A phenylalanine on a loop, set between a proline and a glycine, was the most distinctive residue of the site we will look at, with a glutamate-bearing helix and a group of arginines nearby. The target was the doublecortin domain of mouse doublecortin domain-containing protein 2C.

Here is the target sequence: KTILVYRNGDQFYVGRKFVFSRRRVANFEALLEQLTEQVEVPFGVRRLYTPTRGHPVLGLDALQTGGKYVAAGRERFKKLDYI

And here is the starting design, a 94-residue minibinder: SFLDFIDEQEEKGAEELRNKNPYAKRVHRTAMRWLRKKVRKGASKAELLAFIALIIAEARRGLIDGDDDDEDEEFGLKVTIEKMKIIYEYLRSQ

Structure prediction before any mutation:
């Protein structure tokens, strides 16, 4: 699967392409761990949000190929024009 | 070396977080990784002290701004602050 990941609070952040598979990423926590290495979120990625409504992504099953998501730490989702 | 001291503090913090949730561990490891990167890029002593202070400030903000009471995550932030203070004072004394 391929997704685009933005950084919460930064509308000028160029979306980072992240490619993953269930073979390499066993669970949602492992995904967040790998995203933490690629997306510069202070203290790492705690949550993914949908970019328009800010709904939390709760698991791997909610991720869609070509989907766009916003990565955040412990802070609240900030509604911006990420895309 | 300073990098060796950072490694020593990361190892001690990781032991404190051994039984904590993944995000608690990630907070600590990410802070250490960013500090090492600054060191490897040749940041000055003054730049490193300022950067450690920023890490501490952001960790304290994380304790205030969290939208739920996850004790593991809060502990991870507190351990990170503790280790960063120790590293700060070490570097300052050099």
């Amino acid at each position: 699967k391929t997704i685009l990941v933005y950084r919460n609070g930064d509308q000028f952040y160029v979306g980072r392409k992240f490619v993953f598979s269930r073979r390499r990423v066993a669970n949602f926590e492992a995904l967040l761990e790998q995203l933490t290495e690629q997306v510069e979120v202070p203290f790492g990625v705690r949550r993914l949000y949908t970019p328009t409504r800010g709904h939390p992504v709760l698991g791997l099953d909610a991720l869609q190929t070509g989907g766009k998501y916003v990565a955040a730490g412990r802070e609240r989702f900030k509604k911006l024009d990420y895309i | 070396s300073f990098l060796d001291f950072i490694d020593e503090q990361e190892e001690k913090g990781a032991e404190e977080l051994r039984n904590k949730n993944p995000y608690a561990k990630r907070v600590h490891r990410t802070a250490m990784r960013w500090l090492r990167k600054k060191v490897r890029k040749g940041a000055s002593k003054a730049e490193l002290l300022a950067f450690i202070a920023l890490i501490i400030a952001e960790a304290r903000r994380g304790l205030i701004d969290g939208d739920d009471d996850d004790e593991d995550e809060e502990f991870g932030l507190k351990v990170t602050i503790e280790k960063m203070k120790i590293i700060y004072e070490y570097l300052r004394s050099q």

Every structure and binding outcome I describe was predicted by computer, and none was measured in an experiment. Each variant was built on the best design so far, the reference, and compared with it. The first reference was the starting design, which could not be placed reliably on the target. Replacements always belong to the binder.

## Variant 1: D68W

With D68W, predicted binding was unchanged and remained poor. An acidic loop residue became a large aromatic one, but neither version had a trustworthy pose, so there were no contacts to compare. The starting design stayed the reference.

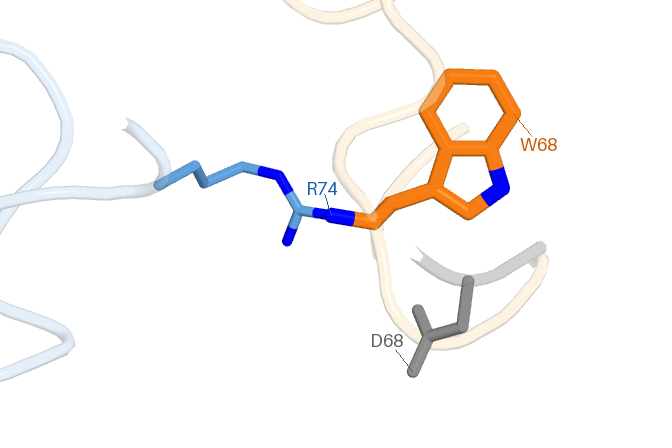
D68W near target R74, with the old binder laid onto the new pose, the old side chain gray, the new one orange and the target residue blue. Dashes in these pictures mark polar contacts in a single prediction; only those that persist from model to model count as bonds in the text.

## Variant 2: P22A/E73I

P22A/E73I scored far above the start and became the reference. The binder now had a defined pose: A22 in helix 2 rested against target E29, and I73 in helix 4 lay along target R46 and R74. Proline lacks the backbone hydrogen used in helical hydrogen bonds, so alanine may have steadied helix 2, but the two replacements came together and neither can take the credit alone.

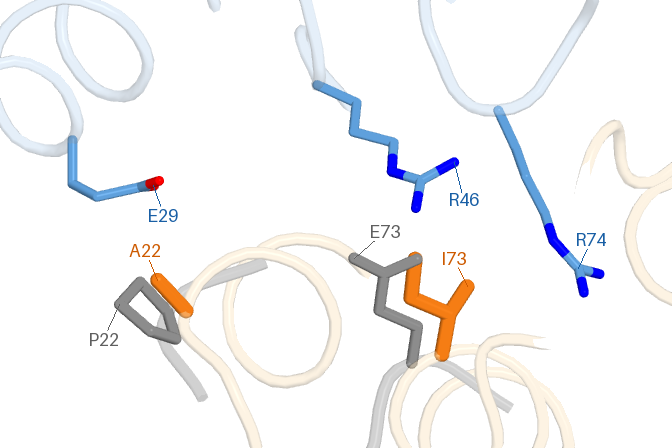
E73I and P22A with target E29, R46 and R74.

## Variant 3: Y23F/V27M/W34F

Y23F/V27M/W34F was predicted to be severely damaging. All three positions lay in helix 2. Binder Y23 had hydrogen-bonded to the backbone of target F43 and G44, while binder V27 and W34 both touched that phenylalanine. Afterwards no reliable pose remained. Losing the tyrosine hydroxyl was one plausible cause, and altered packing around the target loop another.

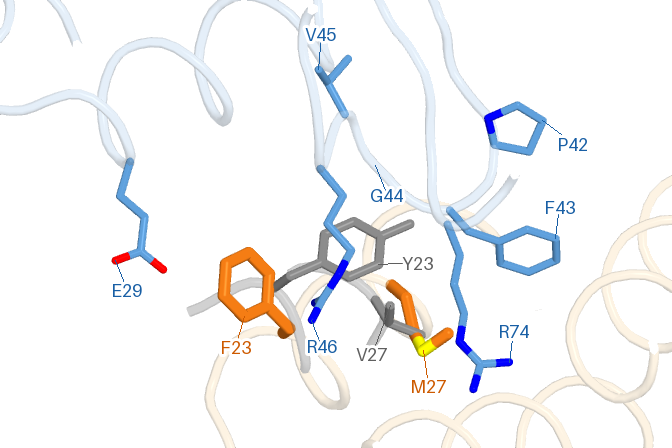
Y23F and V27M with target E29, P42 through R46, and R74.

## Variant 4: Y23Q

Y23Q on its own greatly reduced predicted binding. Besides its hydrogen bonds, the tyrosine had pressed against target F43 through R46 and G73, whereas the glutamine version could not be placed with confidence. Glutamine can donate hydrogen bonds too, so I infer that the size and shape of the ring mattered here.

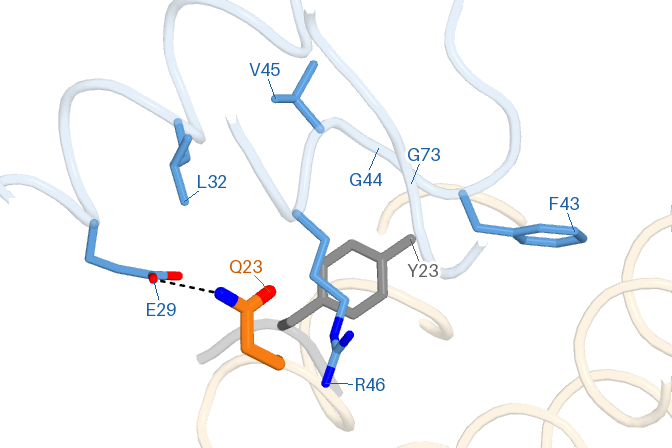
Y23Q among target E29, L32, F43 through R46, and G73.

## Variant 5: R26Y/G66S/I73A

R26Y/G66S/I73A was far inferior by the score. Binder R26, in helix 2, had formed salt bridges with target E29 and E33 and hydrogen bonds to the backbone of target E29 and V45. Binder G66 had only grazed target R74, and binder I73 had leaned on target R46 and R74. The pose became uncertain, perhaps because a neutral tyrosine could not pair with the glutamates as arginine had, though that change was not isolated.

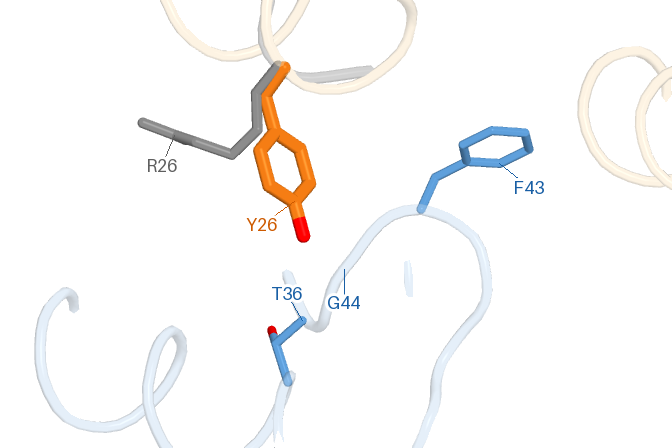
R26Y near target T36, F43 and G44, with the old binder laid onto the new pose.

## Variant 6: G62S

G62S improved predicted binding and was carried forward. This helix 3 position made a backbone hydrogen bond to target R74 both before and after. Nearby, binder D68 traded its backbone hydrogen bond to target R74 for packing against target R46 and R74. These contacts did not clearly explain the gain. Serine is less flexible than glycine and may have helped hold the helix in shape.

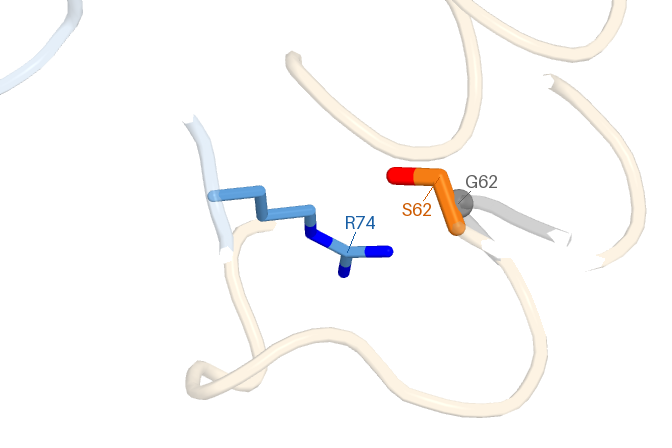
G62S beside target R74.

## Variant 7: Y23W/R26M

Y23W/R26M scored far below the new reference. Tryptophan still touched target V45 and R46 but lacked the tyrosine's hydrogen bond to target G44. Methionine merely brushed the target loop, giving up the arginine's salt bridges to target E29 and E33. Binder T30 and A31 also lost target F43, and new bonds from binder D67 to target R47 did not compensate. Hydrophobic bulk was apparently a poor substitute for this pair's polar contacts.

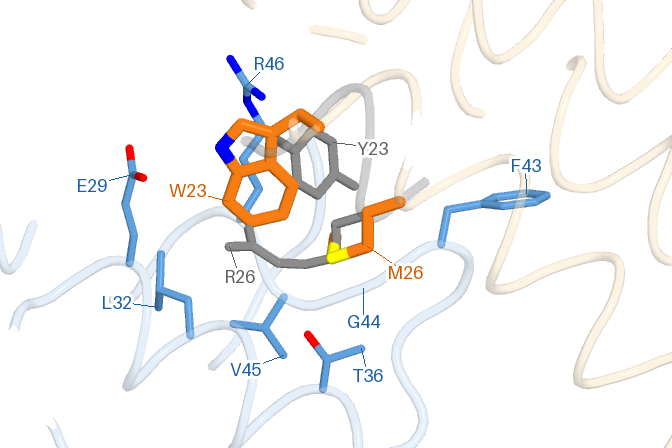
Y23W and R26M with target E29, L32, T36 and F43 through R46.

## Variant 8: R33S/A59Y

For R33S/A59Y, predicted binding was sharply reduced. Binder R33 had only skimmed target T36 and E37, whereas binder A59, in helix 3, sat directly against target F43. I suspect that a tyrosine took up room the target's ring needed, but the variant gave no dependable pose in which to check, and R33S may have contributed.

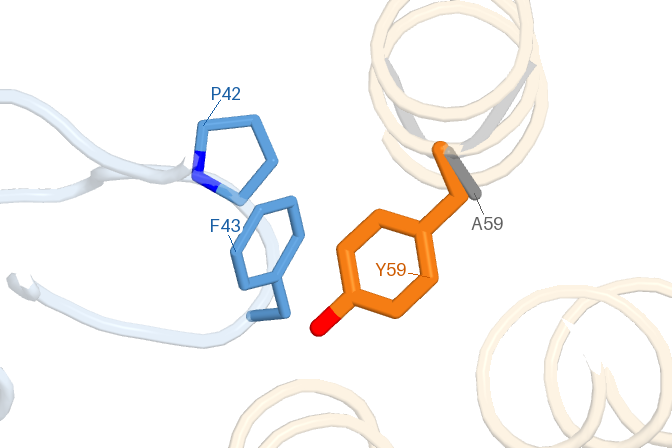
A59Y near target P42 and F43, with the old binder laid onto the new pose.

## Variant 9: E74I

E74I was predicted to be tolerated, scoring about level with the reference, and was not kept. This helix 4 glutamate had formed a salt bridge with target R74, which the isoleucine hardly reached. Meanwhile binder D67 gained a salt bridge with target R47, and binder W34 shifted from target P42 and F43 to target E40. The lost charge pair seemed either dispensable or offset by the new one.

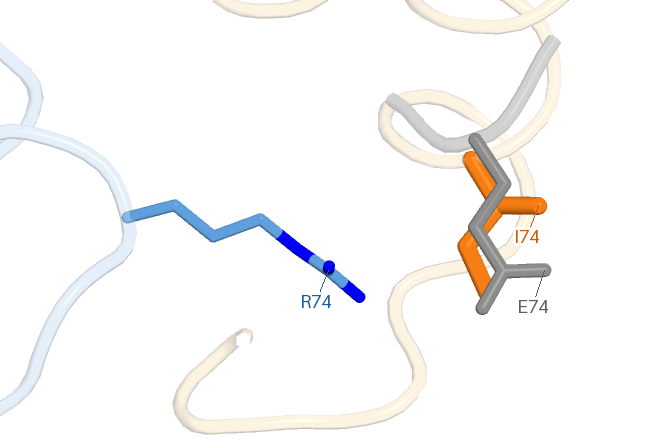
E74I beside target R74.

## Variant 10: R26S/V27S/G66W

R26S/V27S/G66W scored far below the reference. Serine at 26 offered neither the charge nor the reach that had engaged target E29 and E33. Serine at 27 put a polar group where valine had touched target F43, and tryptophan added bulk to a loop near target R74. Any of these could explain why the binder no longer had a credible placement.

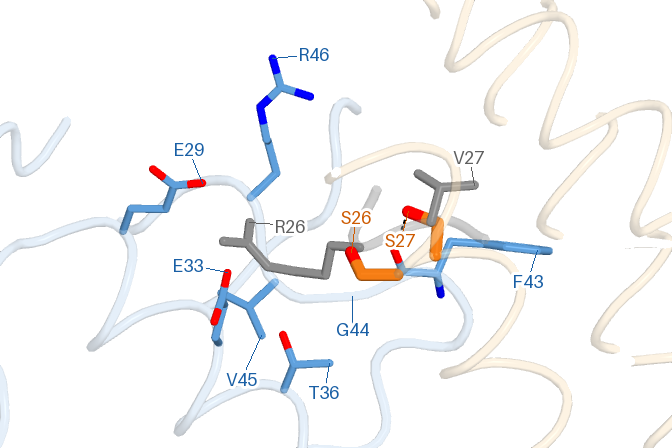
R26S and V27S with target E29, E33, T36 and F43 through R46.

## Variant 11: V27I/T30S/W34F

V27I/T30S/W34F was predicted to be highly damaging, conservative as each replacement looked. Binder positions 27 and 30 still touched target F43, but binder F34 lost the tryptophan's packing against target P42 and F43 and just grazed target V41. Binder Y23 also stopped packing against target G44. The fit around the target loop may have been sensitive to small changes of shape, though no single replacement can be blamed.

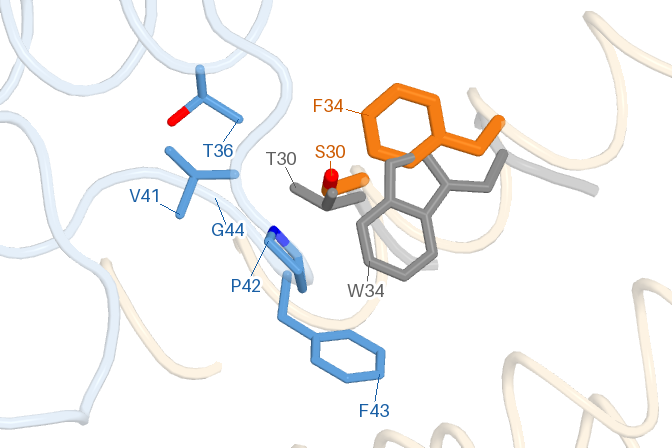
T30S and W34F with target T36 and V41 through G44.

## Variant 12: Y23E

With Y23E, predicted binding was reduced by a wide margin. The tyrosine had donated a hydrogen bond to the backbone of target G44 and lain against target G44 through R46. A charged glutamate has neither a donor nor a ring, which probably explains why no convincing pose emerged, even with target R46 close by.

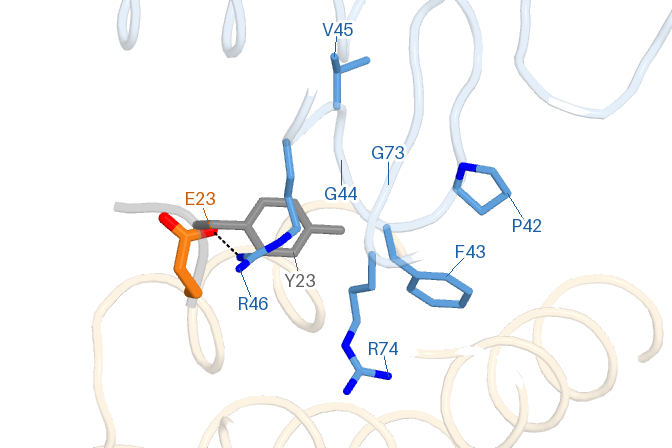
Y23E among target P42 through R46, G73 and R74.

## Variant 13: W34R/D67E/L77F

W34R/D67E/L77F was superior by the score, and all three replacements entered the reference. Binder R34 kept the packing against target P42 and added a hydrogen bond to its backbone, while letting go of target F43. In the binder loop, E67 still touched target R76 but lacked the aspartate's backbone bond to target R74. Binder F77 met target F43, a possible aromatic pairing, without the leucine's contact to target R74. Binder D68 also regained its backbone hydrogen bond to that arginine. The gain belonged to the set as a whole.

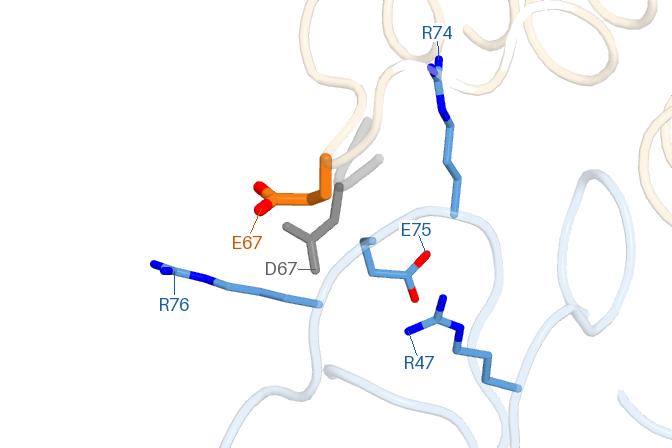
D67E with target R47, R74, E75 and R76.

## Variant 14: V27A/I73E/E74I

V27A/I73E/E74I was predicted to be advantageous and became the next reference. The smaller A27 still touched target F43, and binder Y23 gained both packing and a backbone hydrogen bond there, perhaps because it had more room. Binder E73 lay along target R46 and R74 as isoleucine had, and added salt bridges to both, while binder I74 gave up its position's bridge to target R74.

Notice that position 73 had returned to its starting glutamate. Isoleucine was therefore not required in this setting, which hints that P22A mattered in variant 2.

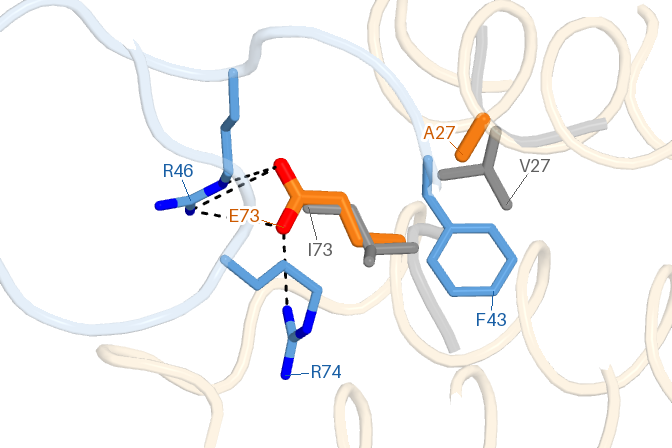
I73E and V27A with target F43, R46 and R74.

## Variant 15: S62I/D68E/F77Y

S62I/D68E/F77Y greatly reduced predicted binding. Binder I62 pressed against target F43 and R74 but lost the backbone hydrogen bond to the latter. Binder E68 kept the salt bridge to target R47 and lost the one to target R46, while binder Y77 had the same partners as the phenylalanine. Farther off, binder Y23 lost its hydrogen bonds to the target loop and bonded to target E29 instead. Added bulk around target F43 may have dislodged it.

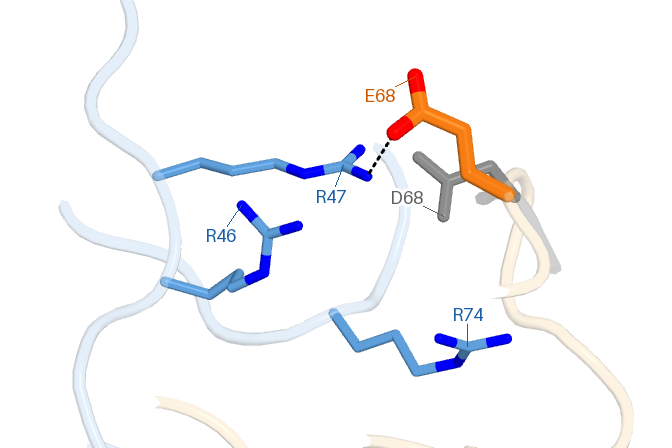
D68E with target R46, R47 and R74.

## Variant 16: A43G/A57S/S93Q

A43G/A57S/S93Q left predicted binding essentially unchanged, and the reference stood. These binder positions, in a loop, helix 3 and helix 4 respectively, made no consistent contact with the target before or after, which was probably why they mattered little. Binder T30 lost its contact with target G44 at no evident cost.

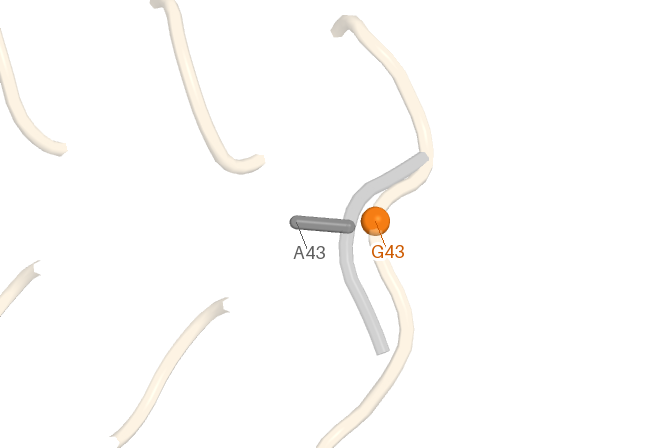
A43G in the binder, with no target residue near enough to be drawn.

## Variant 17: A22R

A22R scored about level with the reference and was not adopted. Alanine had by now only a glancing contact with target E29, whereas arginine lay against it and formed salt bridges with target E29 and E33. Elsewhere, binder E67 lost a hydrogen bond to target Y49. The new bridges may have added little because binder R26 already engaged those glutamates.

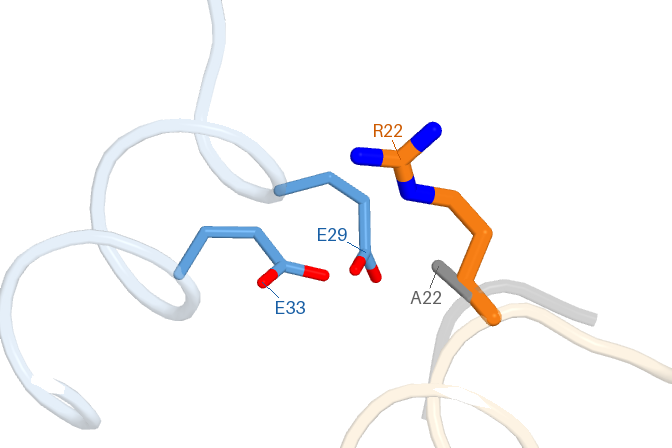
A22R with target E29 and E33.

## Variant 18: I74W

I74W was predicted to be tolerated, with no gain to carry forward. Isoleucine had scarcely reached target R74, and tryptophan found no steady partner. Binder E67 lost its bonds to target R46, R47 and Y49, while binder R33 and D65 picked up contacts with target E37 and E75, respectively. Position 74 itself appeared peripheral, having accepted acidic, aliphatic and aromatic side chains.

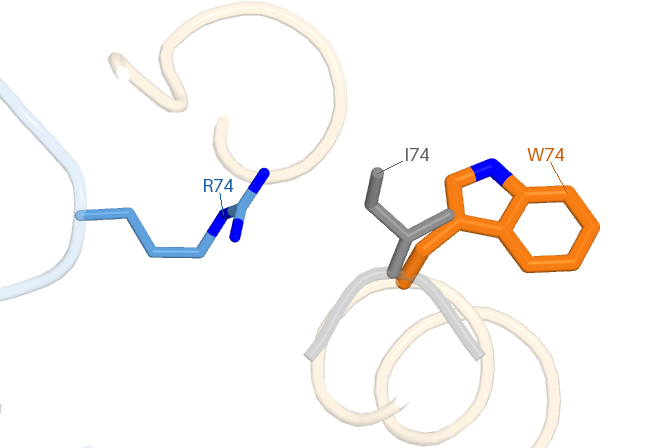
I74W near target R74.

## Variant 19: R26Y/E58W/E73S

By the score, R26Y/E58W/E73S was far inferior. It removed the binder arginine that paired with target E29 and E33, along with the binder glutamate that paired with target R46 and R74. It also put a large ring where binder E58 had touched target F43. No reliable pose survived, plausibly through lost charge pairing, crowding or both.

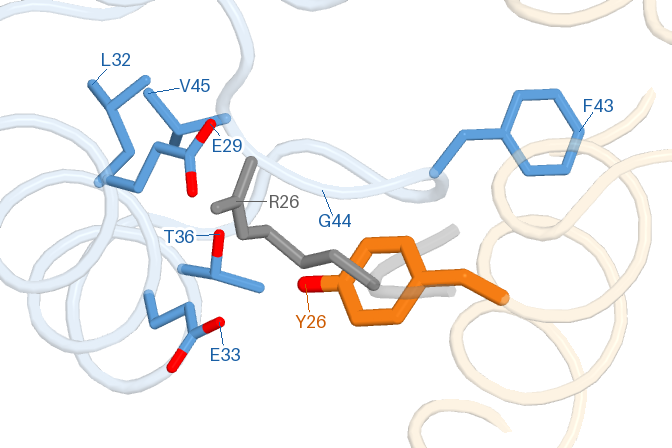
R26Y with target E29, L32, E33, T36 and F43 through V45.

## The overall picture

The best design was variant 14, which scored far above the start and had a confidently predicted interface. Its net replacements were P22A/V27A/W34R/G62S/D67E/E74I/L77F.

Here is its sequence: SFLDFIDEQEEKGAEELRNKNAYAKRAHRTAMRRLRKKVRKGASKAELLAFIALIIAEARRSLIDGEDDDEDEIFGFKVTIEKMKIIYEYLRSQ

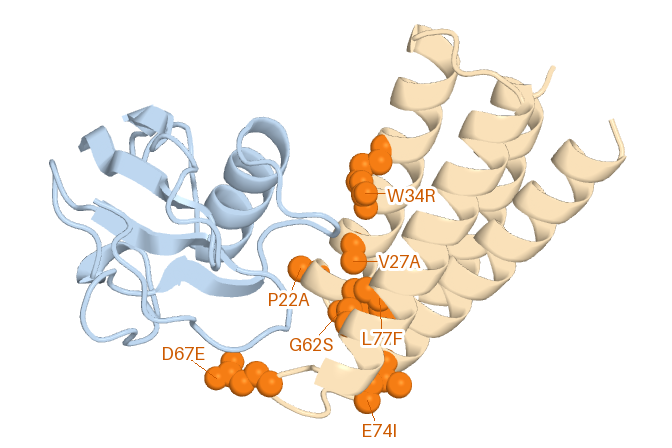
The whole final complex, with the target pale blue, the binder pale orange and side chains that differ from the start as orange spheres.

So what did this target want from a binder? First, the predictions favored a close-fitting pocket for target F43, lined by binder A27, T30, A31, I55, E58, A59 and F77. Beside it, they favored tyrosine at binder position 23, with a ring for packing and a hydroxyl for the target loop's backbone. Binder R34 bonded to the same loop at target P42.

Second, they favored matching charges on either side. Arginine at binder position 26 met target E29 and E33, helped at the latter by binder R29. Acidic side chains at binder positions 67, 68 and 73 met the cluster of target R46, R47 and R74, and serine was preferred to glycine at binder position 62.

Finally, the predictions argued against replacing binder Y23 or R26, and more tentatively against proline at 22 or bulky residues at 58, 59 and 62, although of these only Y23 was changed in isolation. They left the most freedom at binder position 74 and at positions away from the interface.